Side-chain edits in a minibinder against a Halomonas DUF3168 protein

A protein surface that mixes exposed nonpolar side chains, backbone amides and charged groups poses a problem of fit: a partner has to cover the greasy parts without stranding polar groups away from water. The site considered here, on a DUF3168 domain-containing protein from Halomonas, was of this kind. All structures and binding outcomes below were model predictions, and experiments might show otherwise.

Target sequence: MIQVDIYQAIEELAEGRVFALVAPQGTAVPYLVHSLPSRNSDDTIAGMGATRASVQLDAYAHSQLEADQLLEAAIDALDTLDPGELTQLQDYETDTALYRATAELTIWH

Starting 88-residue minibinder: SEQAELEAFLREAGRQHPGAVQTFLTLLRGGRGVKLVVARRISRRDARRIIREQRDFFVEMKEEAPPPFRERIQETIDNYEEFLEEYQ

This is the structural model for those sequences.
Amino acid sequence: MIQVDIYQAIEELAEGRVFALVAPQGTAVPYLVHSLPSRNSDDTIAGMGATRASVQLDAYAHSQLEADQLLEAAIDALDTLDPGELTQLQDYETDTALYRATAELTIWH
Amino acid sequence: SEQAELEAFLREAGRQHPGAVQTFLTLLRGGRGVKLVVARRISRRDARRIIREQRDFFVEMKEEAPPPFRERIQETIDNYEEFLEEYQ
Repeated sequence: MIQVDIYQAIEELAEGRVFALVAPQGTAVPYLVHSLPSRNSDDTIAGMGATRASVQLDAYAHSQLEADQLLEAAIDALDTLDPGELTQLQDYETDTALYRATAELTIWH
Repeated sequence: SEQAELEAFLREAGRQHPGAVQTFLTLLRGGRGVKLVVARRISRRDARRIIREQRDFFVEMKEEAPPPFRERIQETIDNYEEFLEEYQ
């Protein structure tokens, strides 16, 4: 399963603080969140033997530099899955009072 | 042993839902009463669906869990249900 492959690629990052979609409030930083929001809604683009997965990575930290560094490490770790269509952005999330770095990418599997 | 049983249980659960198991372990380490936080941009409908799927996984996990861990898993289920009630 692609979710397992993604997790296995990044699981050692942030001292193992890697979560799917949600993290407990109060989780120590830095931490990393991954998600695959699309499932059946993306099957219209699948060719024979290929399925498109849209993946989002979110890195959280007390500084933008730490968040960026964690995100870059996660992107590098996913290189073995031949990702494409990389998009990145940065912001500050007031709900968690943390800096966030976000990447969206595509993995064909 | 109880430790070996826990490790086997977590290893099997981790294969199915690795991120959800990490949430459980974090809450187990002292996150009692911790409110779940949506950590990414996603539609409310998709977020609620994924959160319900994780809650349902914890319900199944509780049924298979060694007895000492069932209450802690129920606490996790309760945190997810509280989040779903607030995340309308």

Each step edited the template, meaning the best binder so far, and was compared with it. The starting design could not be placed reliably on the target, so its contacts were unknown.

The first step made I51M in the binder's third helix. Predicted binding was about the same, and the edit was not kept. Met51 rested against target Val22, but exchanging a branched nonpolar side chain for a flexible one brought no evident advantage.

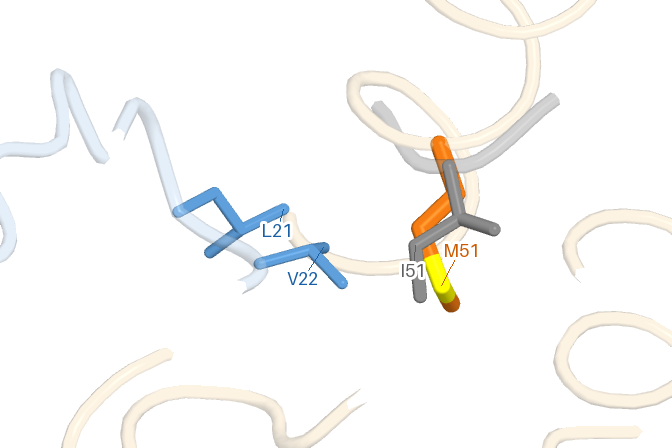
I51M is shown with the old side chain in gray, the new one in orange, and target Leu21 and Val22 in blue. Each close-up shows one of several predicted models, with close polar atoms joined by dashes; a bond that most other predictions lack is treated as absent in the text.

R41M+Y80F removed a positive charge from a binder loop and a hydroxyl from the fourth helix. The pair gave a poorer predicted binder. Its placement stayed uncertain, and the loss could not be assigned to either edit.

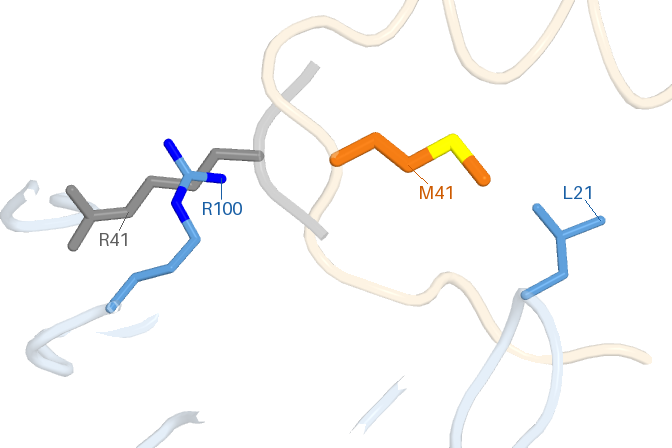
R41M is shown with target Leu21 and Arg100, the old binder superposed on the new pose.

K35R replaced a loop lysine with arginine, keeping the charge but spreading it over a broader group. The variant was predicted to bind about as well as the template and was set aside, still without a dependable pose.

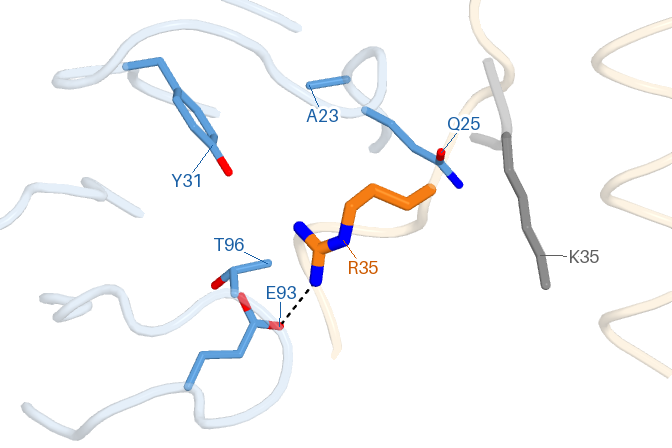
K35R is shown with target Gln25, Tyr31 and Glu93, the old binder superposed on the new pose.

V38Y put a large aromatic ring in place of a small branched side chain on the binder's strand. Predicted binding was essentially unchanged, and valine stayed. The complex remained too uncertain to show what the ring touched.

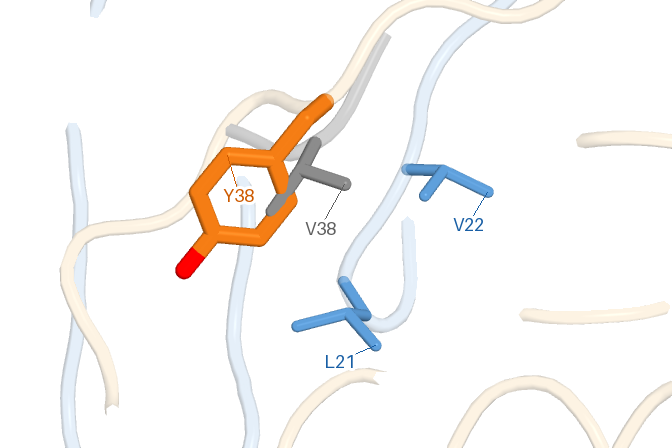
V38Y is shown with target Leu21 and Val22.

I42F exchanged an aliphatic side chain for an aromatic one in the loop after that strand. This variant was a poorer predicted binder, with no reliable contacts to explain why.

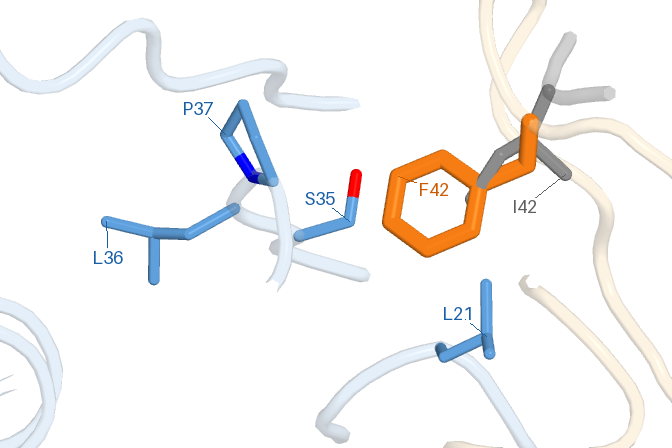
I42F is shown with target Leu21, Ser35, Leu36 and Pro37.

L36A trimmed a side chain on the binder's strand to a methyl group. The result was a poorer predicted binder. Loss of nonpolar surface was a plausible cause, although the unsettled pose could not confirm it.

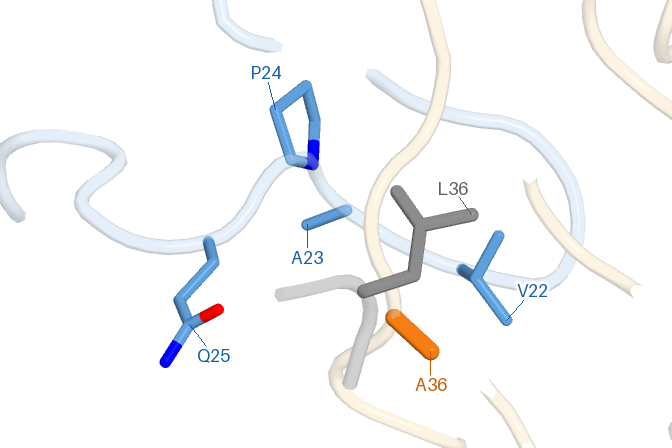
L36A is shown with target Val22, Ala23, Pro24 and Gln25.

P18F replaced a proline early in the binder's second helix with phenylalanine. It made a poorer predicted binder, again of uncertain placement. Proline often suits the start of a helix, so either its loss or the added bulk may have mattered.

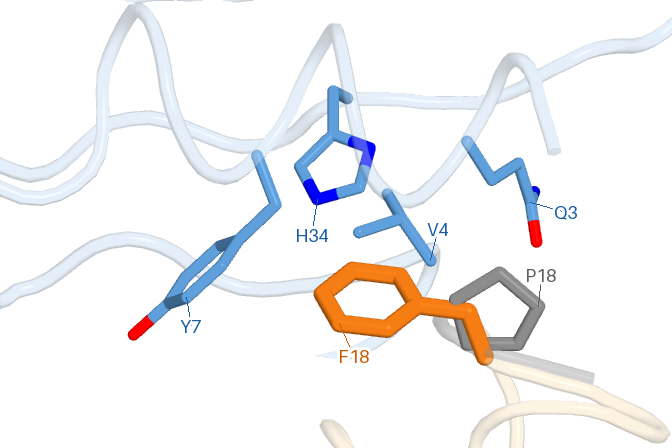
P18F is shown with target Gln3, Val4, Tyr7 and His34, the old binder superposed on the new pose.

G19M added a long side chain at the next position, where there had been none. This too was a poorer predicted binder, and the starting design remained the template. Crowding was possible, but no trustworthy pose was available to check.

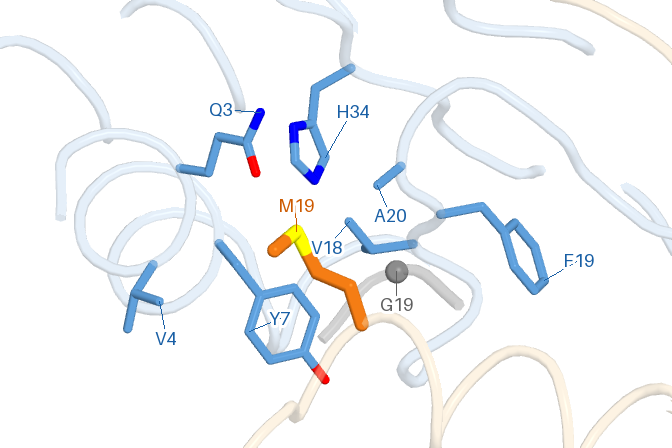
G19M is shown with target Val4, Tyr7, Phe19 and Ala20.

Q16N+V37R shortened an amide side chain in a binder loop and replaced a strand valine with arginine; neither old residue had known contacts. The variant was a better predicted binder and became the template, now with a defined pose. Asn16 touched target Met1. Binder Arg37 formed a salt bridge with target Glu93, a hydrogen bond to target Tyr31, and backbone hydrogen bonds with target Leu21 and Tyr60. It also lay against target Val22, Ala23, Val33 and Tyr60. Arginine may have suited this mixed patch because its long stem can cross nonpolar surface while its tip reaches polar partners, but the two edits were not tested apart and shared the credit.

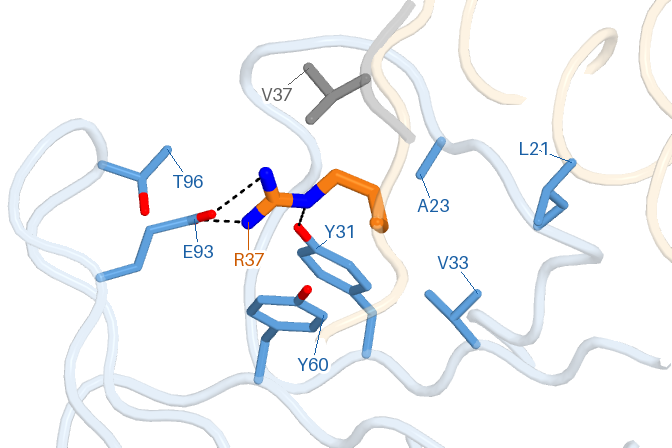
V37R is shown with target Leu21, Tyr31, Tyr60 and Glu93, the old binder superposed on the new pose.

R40G removed a binder loop side chain that only grazed target Gln56, Leu89 and Thr102. This gave a far better predicted binder, which became the template. The backbone of Gly40 hydrogen-bonded to target Tyr60, and the interface shifted. Binder Pro18 met target Val4, binder Val34 met target Pro24, and binder Lys35 paired its backbone with that of target Gln25. Binder Thr23, Arg37 and Ile51 lost packing against target Pro24, Tyr60 and Leu21, respectively. Glycine's small size and conformational freedom probably let the loop and adjoining strand settle more favorably.

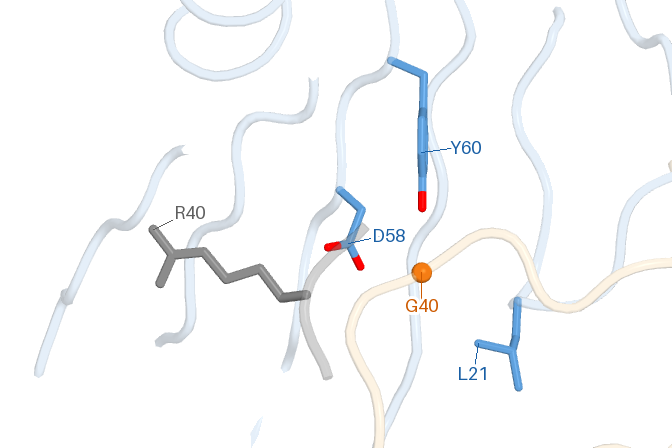
R40G is shown with target Leu21, Asp58 and Tyr60, the old binder superposed on the new pose.

R41G+I50L altered the same loop and the third helix. Binder Arg41 had formed a salt bridge with target Asp91 and backbone hydrogen bonds to target Gln56 and Asp58, while lying against target Leu89, Thr102 and the like-charged Arg100. Binder Ile50 had touched target Leu21. The variant was a poorer predicted binder. Leu50 still reached target Leu21, whereas Gly41 merely brushed target Gln56. Some contacts appeared elsewhere, but binder Leu36 and Arg37 lost their hydrogen bonds to target Gln25 and Tyr31. Losing the salt bridge and packing of Arg41 was the likelier cause, though neither edit was isolated.

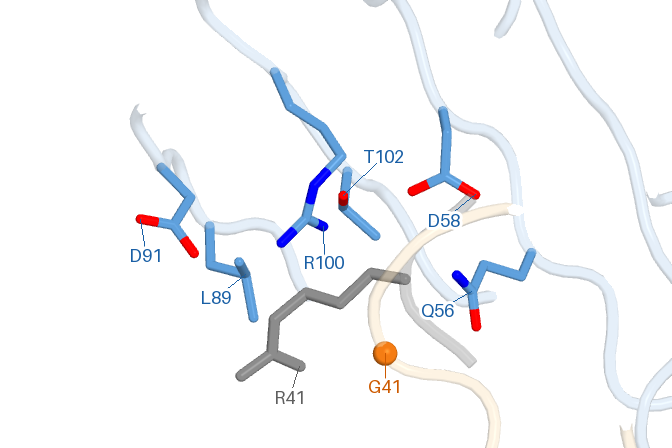
R41G is shown with target Gln56, Asp58, Leu89, Asp91 and Arg100.

A39L enlarged a binder loop alanine that touched target Tyr31 and paired its backbone with that of target Leu21. The outcome was a far poorer predicted binder. Leu39 kept the pairing and contacted target Ala23, Tyr31, Val33 and Tyr60, but binder Leu36 lost its backbone hydrogen bond to target Gln25. The extra bulk may have disturbed the seating of the neighboring strand.

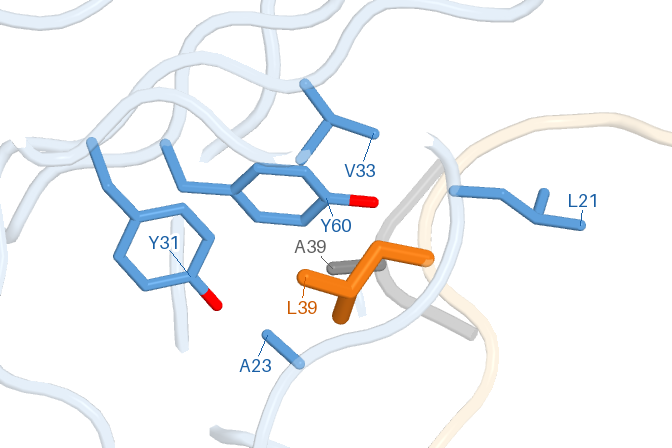
A39L is shown with target Leu21, Ala23, Tyr31, Val33 and Tyr60.

F83L changed a phenylalanine in the binder's fourth helix that made only glancing contact with target Val22. The variant was a far better predicted binder and was carried forward as the template. Leu83 packed against that valine, and binder Thr23 moved its packing from target Val22 to Pro24. The smaller, branched side chain probably fitted around the valine more readily than a flat ring, although these modest changes did not fully explain so large a gain.

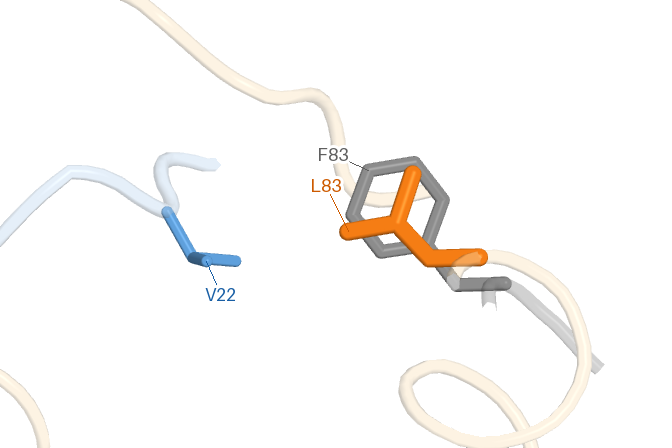
F83L is shown with target Val22.

N16D introduced a negative charge at a binder loop residue that touched target Met1 and made a backbone hydrogen bond to target Gln3. Predicted binding hardly moved, and asparagine was retained. Asp16 kept the contact with target Met1 without the hydrogen bond, suggesting that neither this bond nor a neutral side chain was critical.

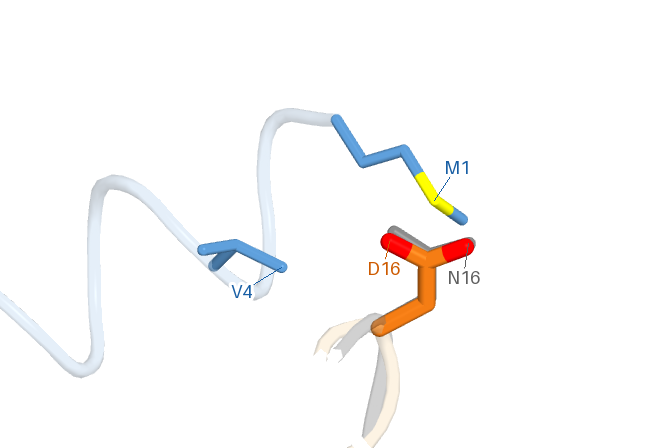
N16D is shown with target Met1 and Val4.

T23I replaced a threonine in the binder's second helix that hydrogen-bonded to the backbone of target Val22 and leaned on target Pro24. It produced a far poorer predicted binder. Ile23 touched target Phe19, Val22, Ala23 and Pro24 but had no hydroxyl to offer. Wider nonpolar contact apparently could not compensate for depriving a backbone group of its partner.

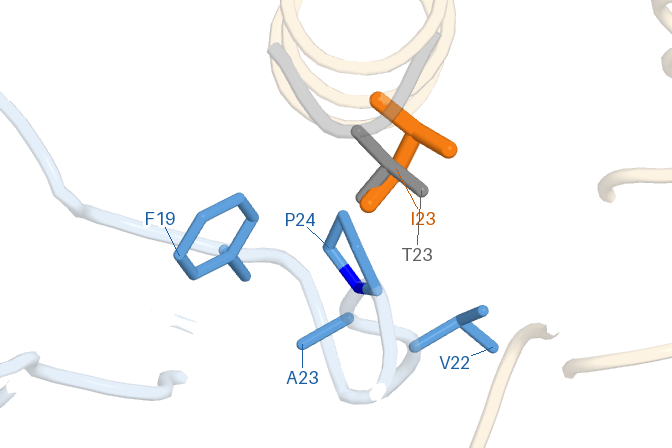
T23I is shown with target Phe19, Val22, Ala23 and Pro24.

L36F+A39Q enlarged two binder residues. Leu36 had rested on target Val22 and made a backbone hydrogen bond to target Gln25, while Ala39 had paired with target Leu21 and, in this template, touched target Tyr60. Together the edits gave a far poorer predicted binder. Phe36 contacted target Val22 and Pro24 but lost its hydrogen bond. Gln39 kept the backbone pairing, hydrogen-bonded to target Tyr31 and packed against target Tyr31, Val33 and Tyr60. Binder Arg37 lost its own bond to target Tyr31, and binder Leu27 and Lys35 lost packing against target Pro24 and Gln25. Crowding at position 39 would agree with A39L, but the phenylalanine could also have contributed.

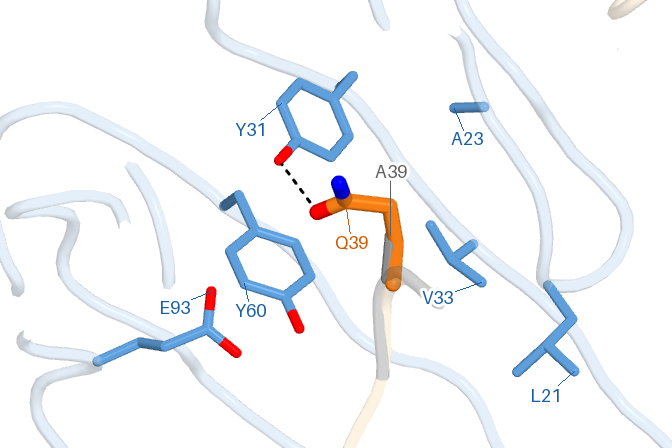
A39Q is shown with target Leu21, Tyr31, Val33, Tyr60 and Glu93.

The best design overall carried Q16N+V37R+R40G+F83L. It was a far better predicted binder than the start, with a confidently modelled interface.

Final sequence: SEQAELEAFLREAGRNHPGAVQTFLTLLRGGRGVKLRVAGRISRRDARRIIREQRDFFVEMKEEAPPPFRERIQETIDNYEELLEEYQ

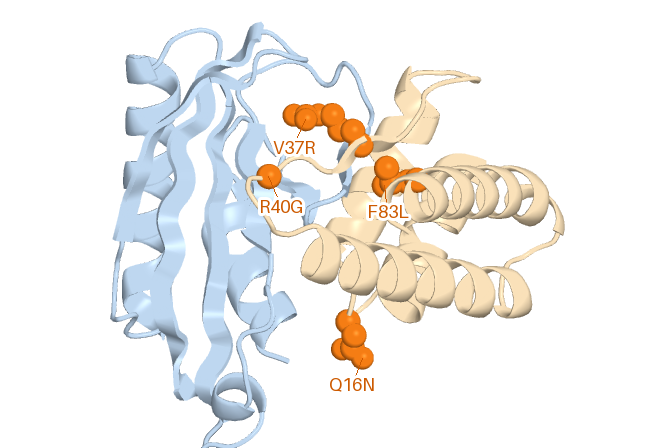
The whole final complex is shown with the target in pale blue, the binder in pale orange, and side chains that differ from the start as orange spheres.

For this target, the predictions favored a binder segment running backbone to backbone along the site, with binder Lys35, Arg37 and Ala39 paired to target Gln25, Ala23 and Leu21. Within that segment they favored alanine at 39 and glycine at 40, flanked by arginines at 37 and 41 that reached target Glu93 and Asp91, although both arginines were tested only in paired edits. Nonpolar contacts surrounded this pairing: binder Leu36, Tyr80 and Leu83 covered target Val22, with leucine preferred to phenylalanine at 83, and binder Val38, Ile42 and Ile50 covered target Leu21. In the binder's second helix, the predictions favored proline at 18, glycine at 19 and a small hydroxyl-bearing side chain at 23 to bond with the target backbone.

The changes to avoid, by the same predictions, were added bulk at binder positions 18, 19 and 39, an aromatic ring at 42, truncation of Leu36, and a nonpolar replacement for Thr23. Side chains that touched more of the target gave poorer predicted binders when they came at the cost of existing hydrogen bonds.